Changing a nanobody against a bacterial DUF2283 protein

The target was a bacterial DUF2283 domain-containing protein: MTVFIYDPQRIRIASDGLSPRAVGTAEVHVGQAGGHSVAVTQREGVGYALATDLDPEASAQLAAFTVDDE

The starting binder was a nanobody, numbered sequentially along its chain: QVQLQESGGGLVQAGGSLRLSCTASGRTSSIKKMGWFRQAPGKDREFVAAIYWSSGRTDNAGSVKGRFTISRDNAKNTVYLQMNSLKPEDTAVYYCAALALPPDNPYVRVIYWGQGTQVTVSS

In silico complex, binder last:
Amino acid sequence: MTVFIYDPQRIRIASDGLSPRAVGTAEVHVGQAGGHSVAVTQREGVGYALATDLDPEASAQLAAFTVDDE
Amino acid sequence: QVQLQESGGGLVQAGGSLRLSCTASGRTSSIKKMGWFRQAPGKDREFVAAIYWSSGRTDNAGSVKGRFTISRDNAKNTVYLQMNSLKPEDTAVYYCAALALPPDNPYVRVIYWGQGTQVTVSS
Repeated sequence: MTVFIYDPQRIRIASDGLSPRAVGTAEVHVGQAGGHSVAVTQREGVGYALATDLDPEASAQLAAFTVDDE
Repeated sequence: QVQLQESGGGLVQAGGSLRLSCTASGRTSSIKKMGWFRQAPGKDREFVAAIYWSSGRTDNAGSVKGRFTISRDNAKNTVYLQMNSLKPEDTAVYYCAALALPPDNPYVRVIYWGQGTQVTVSS
């Protein structure tokens, strides 16, 4: 499973059709695209995006797991 | 590639304890974080606990805080989940996860999963 790292000041990810979810202190936007769950979040100026075959709640928790906040 | 092997699952009575292990093999030098997720039948897979590989900082889901402890042995490339005061609602397949940072591509992270180990807590 691959997570994409992006600069949100250079790349805008359209959030139309994504719904916010709280995962601990993180906010993760989740939706469906092309038969996959898509999860997008950012922390400290770094964007994280993934597509999964998991349900939306699991995808949101997984996106939070991928955040590098050290 | 990273391969993960879980062990330590089984049947235990409510109030009991189990210790899960997950050993990583392959390109383990790229591992940044390891953790545990669980999935009960008919439910979403949910986060349980995580540990940062270099610092040893840990995070726990609220539902297991105070009962479950994640730890690591870096020399063995192994993470442990000590589960105490087990409840029937802890019954699930427990999956090990590893977050890897490939050295050749700063724009991706990779998540590896184990095959899961069953934990059954009887009342």

All structures and outcomes described here were predicted by computation, and none was measured in an experiment.

The first trial changed Y to E at position 52 and R to Y at position 57, both in the binder's CDR2. Y52 had hydrogen-bonded to target D69 and rested against E70, while R57 had formed a salt bridge with D69. The variant scored below the starting design, which remained the current lead. E52 put a negative charge beside D69, Y57 only grazed it, and binder S55 lost its hydrogen bond to E70. The target's acidic tail probably disfavored this shift in charge.

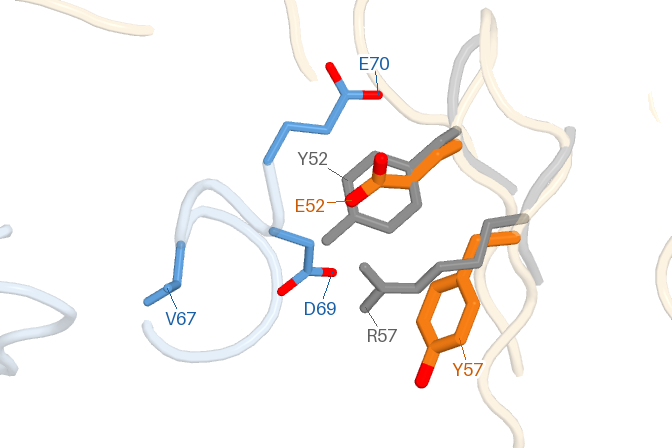
Y to E at position 52 and R to Y at position 57 near target V67, D69 and E70, with old side chains gray, new ones orange and target residues blue. Throughout, dashed lines are the polar contacts of just the one model drawn; the discussion ignores those that don't recur across predictions.

Trial 2 changed S to R at position 54 in CDR2 and R to H at position 109 in CDR3. S54 had brushed target E70, and R109 had paired backbones with target V3 while leaning on V3 and I5. Scoring above the current lead, this design replaced it. H109 kept those contacts and added a hydrogen bond to the backbone of target T66. That bond may have helped, as might R54's charge, although R54 made no lasting contact.

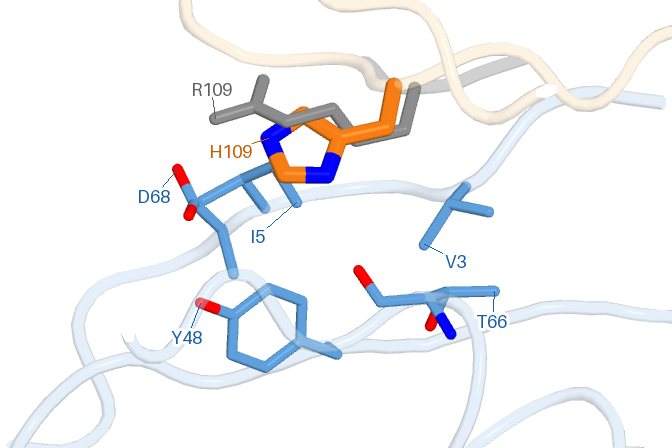
R to H at position 109, with target V3, I5 and T66.

Trial 3 changed K to I at position 33 in CDR1. The lysine had lain against target F65 and hydrogen-bonded to the backbone of F65 and V67. The variant scored far below the current lead and was dropped. No reliable binding arrangement was predicted. Isoleucine lacks the amino group that had reached the backbone at the end of the target's helix, so it probably removed an anchor.

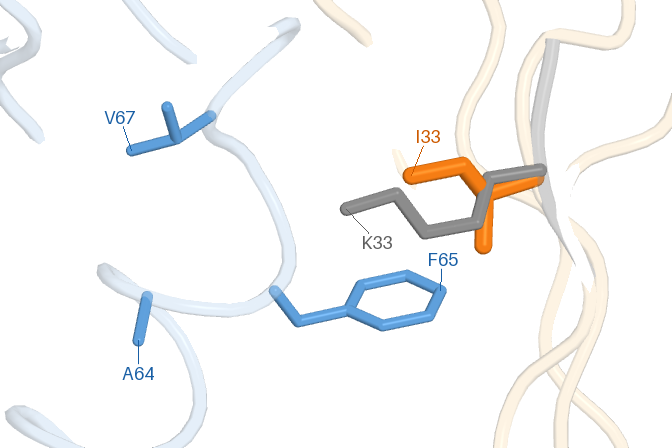
K to I at position 33, overlaid on the earlier design's pose beside target A64, F65 and V67.

Trial 4 combined K to L at position 32 in CDR1 with L to W at position 101 in CDR3. K32 had formed a salt bridge with target D68, which L101 only skimmed. The result was roughly level with the current lead, and neither change was kept. L32 still touched D68, W101 found no consistent partner, and binder H109 lost its bond to T66 and its packing on V3. The salt bridge therefore seemed dispensable.

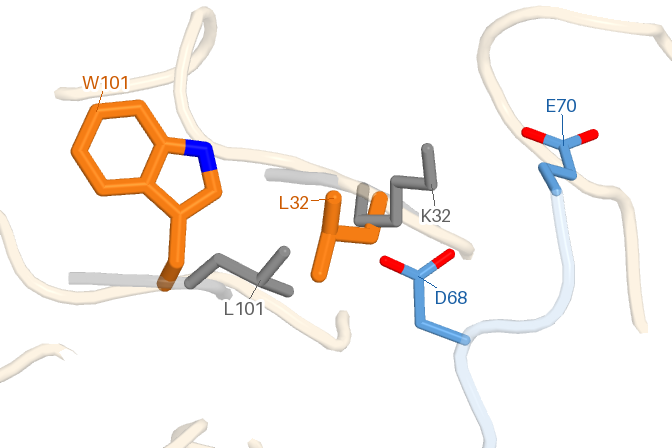
K to L at position 32 and L to W at position 101, near target D68 and E70.

In trial 5, the changes were K to H at position 33 and V to L at position 108 in CDR3. K33 had gripped the backbone of target F65 and V67, and V108 had sat against target T2 and F4. This pair scored far below the current lead and was discarded. The complex could not be modelled with confidence. Histidine, shorter than lysine and usually neutral, probably could not replace its bonds, though L108 may also have contributed.

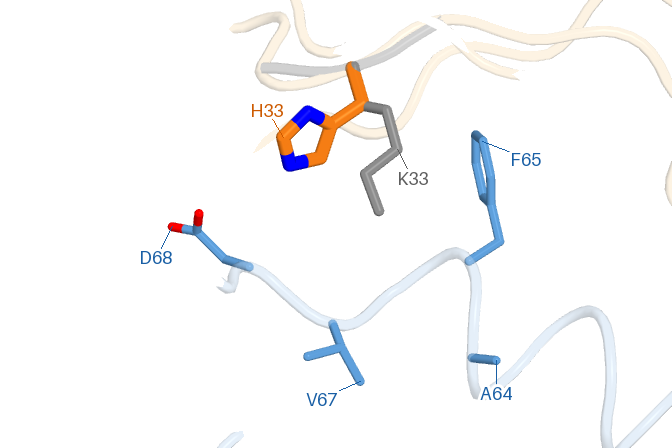
K to H at position 33, superimposed on the earlier design's pose near target F65, V67 and D68.

Trial 6 changed only Y to R at position 52, where tyrosine had hydrogen-bonded to target D69 and touched E70. It scored above the current lead and was carried forward. R52 formed a salt bridge with D69 and stayed against E70. Binder K33 also gained a salt bridge to D69, and S55 a backbone hydrogen bond to E70. Together with the first trial, this suggested that the acidic tail favored positive charge here.

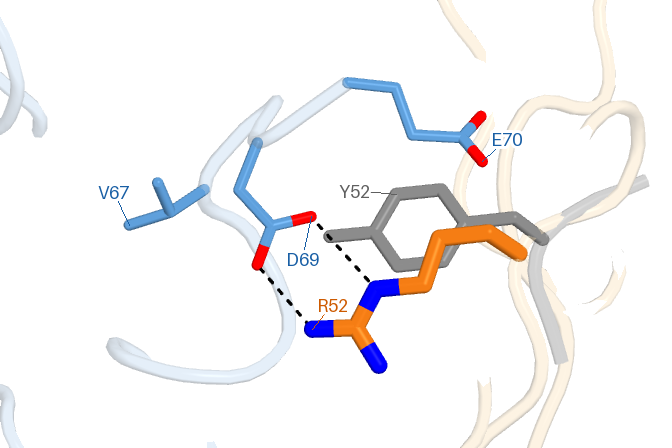
Y to R at position 52, with target V67, D69 and E70.

Trial 7 made two CDR3 changes, L to V at position 99 and I to V at position 111. L99 had rested on target F65 and T66. I111 had paired backbones with target M1 and nestled among M1, V3, L62 and T66. The smaller pair scored above the current lead and took its place. V99 kept the same partners, whereas V111 retained only M1. Binder R54 and S55 gained contacts with target E70, and H109 with D68. Less bulk may have let the loops settle better, but neither valine was tested alone.

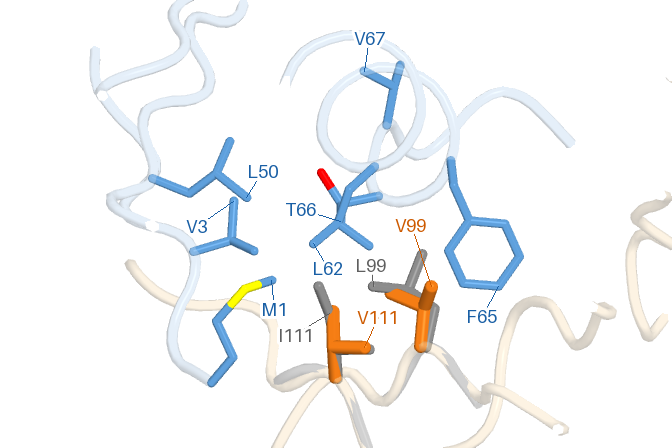
L to V at position 99 and I to V at position 111, among target M1, V3, L62, F65 and T66.

Trial 8 changed K to R at position 33, V to Y at position 99, Y to W at position 107 and V to I at position 111. On the target, K33 had held F65, V67 and D69, and V99 had touched F65 and T66. Y107 and V111 had paired backbones with I5 and M1, respectively. The combination scored far below the current lead and was set aside. Y99, W107 and I111 all added contacts, but R33 lost the bonds to V67 and D69, and CDR2 loosened its contact with E70. Arginine may have fitted lysine's site poorly despite sharing its charge, although the other changes clouded that reading.

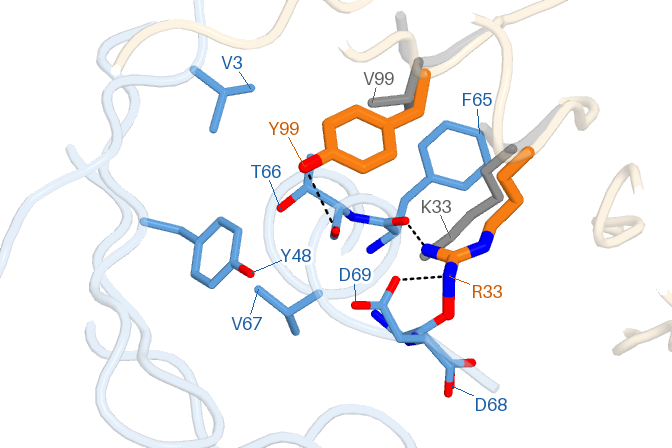
K to R at position 33 and V to Y at position 99, near target F65, T66, V67 and D69.

Trial 9 changed M to A at position 34 in CDR1, along with L to P at position 101, P to D at position 102 and V to T at position 108 in CDR3. M34 and L101 had grazed target F65 and D68, respectively, P102 had no regular partner, and V108 had rested on target T2. This variant scored above the current lead, so all four changes stayed. A34 and T108 kept similar contacts, P101 and D102 made no lasting ones, and binder H109 lost contacts with target V3, Y48 and T66. The contacts did not explain the gain.

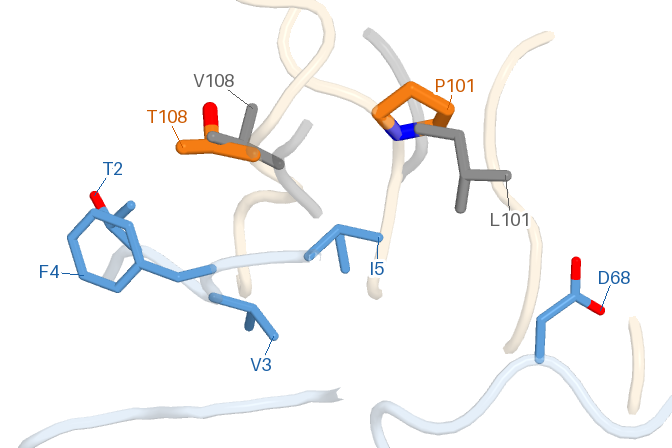
V to T at position 108 and L to P at position 101, with target T2, F4 and D68.

Trial 10 changed K to D at position 33, whose lysine had bridged to target D69 and bonded to the backbone of F65 and V67. The design scored far below the current lead and went no further. Its placement on the target was uncertain. Aspartate cannot donate those hydrogen bonds, and its charge would probably repel D69.

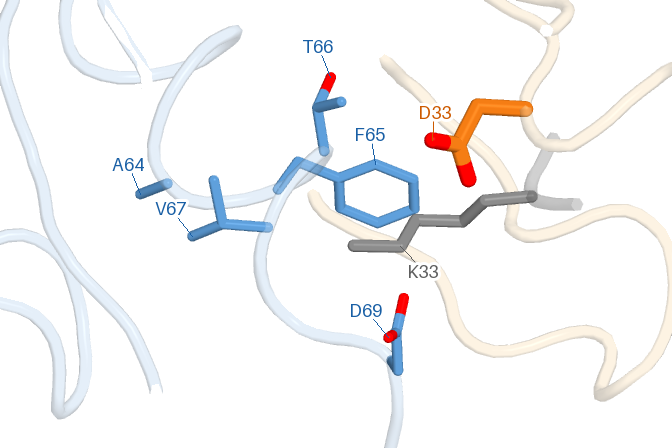
K to D at position 33, near target F65, V67 and D69.

Trial 11 paired R to K at position 57 with V to G at position 111. R57 had engaged both the side chain and backbone of target D69, while V111 had paired backbones with target M1 and touched L62. Scoring far below the current lead, the variant was abandoned. No dependable pose emerged. Lysine may not have reproduced arginine's bonding, or glycine may have left the paired strand too flexible.

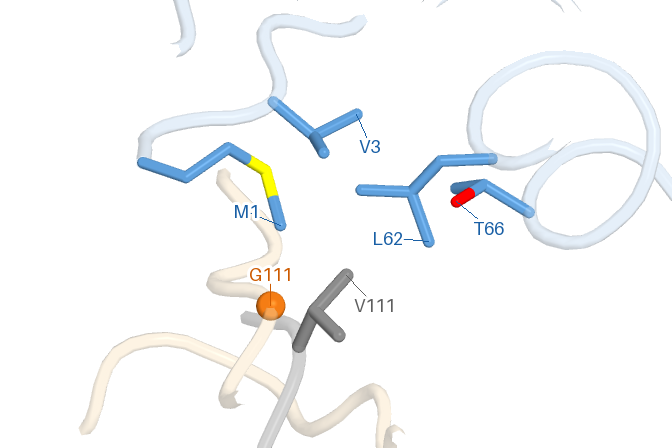
V to G at position 111, with target M1, V3, L62 and T66.

Trial 12 changed W to Q at position 53 in CDR2 and V to T at position 99. W53 had only brushed target E70, and V99 had lain against target F65 and T66. The variant scored about even with the current lead and was not adopted. Q53 remained marginal, T99 touched only F65, and binder S55 no longer rested on E70. Threonine's resemblance to valine in shape probably made it tolerable.

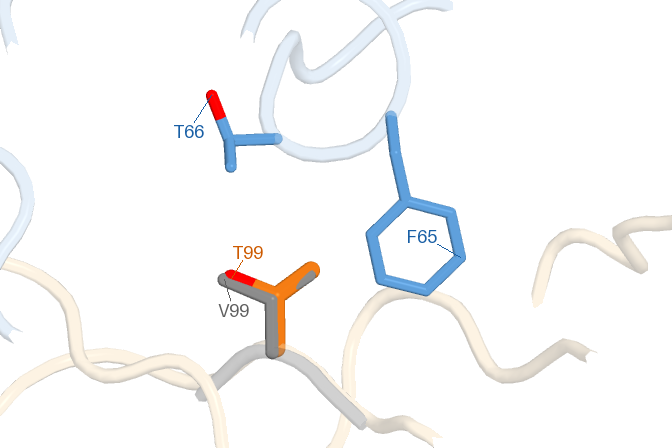
V to T at position 99, beside target F65 and T66.

Trial 13 changed K to Y at position 32, W to Q at position 53, T to G at position 108 and H to R at position 109. On the target, K32 had bridged to D68, W53 had skimmed E70, T108 had touched T2, and H109 had paired backbones with V3 and leaned on I5. The set scored far below the current lead, and none of it was retained. The binder could not be placed reliably. Since Q53 and R109 had appeared in well-defined complexes, a flexible G108 or bulky Y32 seemed the likelier cause.

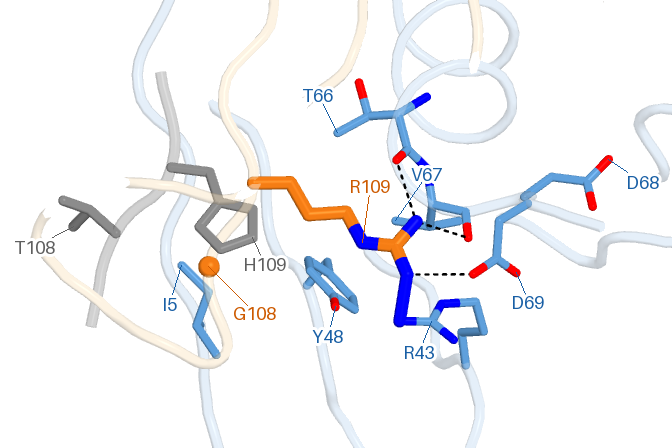
H to R at position 109 and T to G at position 108, near target I5, Y48 and T66.

Trial 14 changed Y to H at position 107, where the backbone had hydrogen-bonded to that of target I5. The outcome was essentially a tie, and the current lead stood. H107 kept the bond, suggesting that the main chain mattered more here than the type of ring.

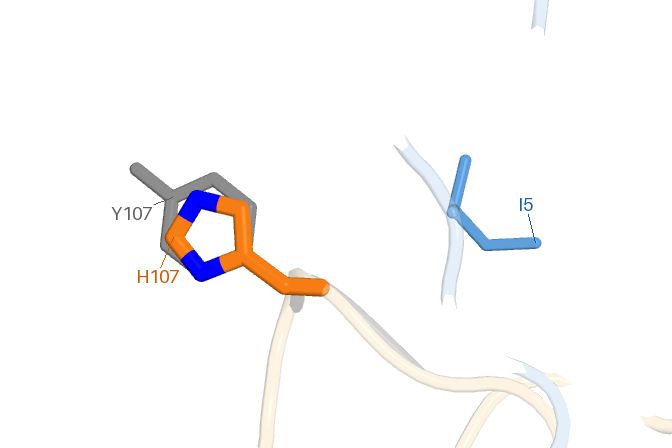
Y to H at position 107, beside target I5.

Trial 15 changed A to G at position 98 in CDR3, which had made only glancing contact with target F65. It scored about the same as the current lead and was not taken up. G98 was equally peripheral, so the missing methyl group had probably contributed little.

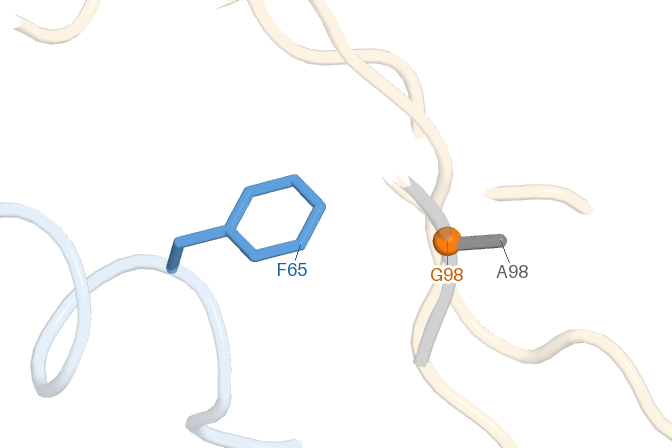
A to G at position 98, near target F65.

Trial 16 changed R to S at position 54 and A to I at position 97 in CDR3. R54 had rested on target E70 and bonded to it through the backbone, while A97 had touched target F65. The variant scored on a par with the current lead, which was retained. I97 stayed against F65, and binder framework residues F37 and F47 gained contacts with target Q61 and F65, respectively. S54 and S55 lost contacts with E70, so gains and losses may have cancelled.

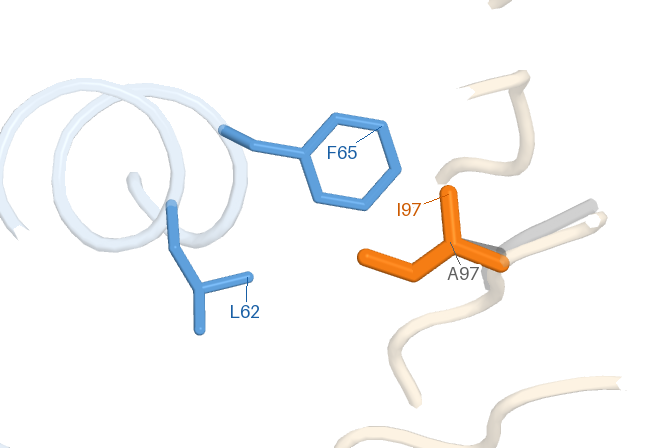
A to I at position 97, with target L62 and F65.

The best design was the one from trial 9, which scored far above the start and had a confidently predicted interface: QVQLQESGGGLVQAGGSLRLSCTASGRTSSIKKAGWFRQAPGKDREFVAAIRWRSGRTDNAGSVKGRFTISRDNAKNTVYLQMNSLKPEDTAVYYCAAVAPDPDNPYTHVVYWGQGTQVTVSS

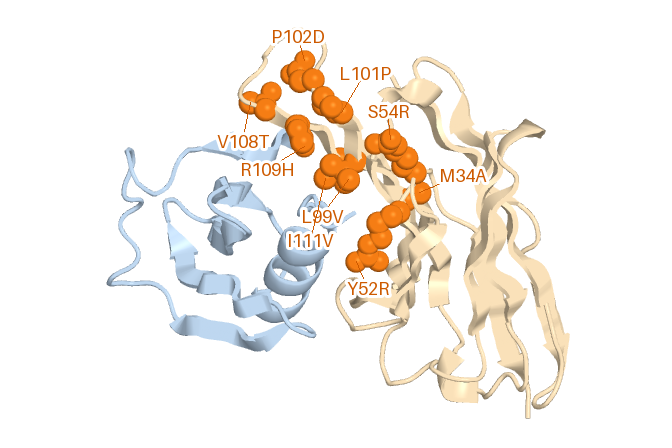
The final complex, with the target pale blue, the binder pale orange and side chains that differ from the start as orange spheres.

The predictions favored a binder that engaged three parts of this target. At the end of the helix, they favored lysine at binder position 33, bonding to the backbone of target F65 and V67 and bridging to D69. Every design that replaced it scored far lower, including those with isoleucine or aspartate as the only change. The helix face around target Q61, L62 and F65 was covered by binder F37, F47 and W113, which were never varied, and by A50, A97 and a compact valine or threonine at position 99.

At the acidic tail, the predictions favored arginine at binder position 52, with R57 retained beside it, both pairing with target D69. Binder K32's salt bridge to D68 appeared less important. Along the target's first strand, binder positions 107, 109 and 111 paired backbones with I5, V3 and M1. The preferred design had tyrosine, histidine and valine there, with threonine at position 108.

The predictions argued against acidic residues facing D69 and, less certainly because other changes accompanied it, against glycine at binder positions 108 or 111. Adding bulk to gain contacts brought no dependable benefit.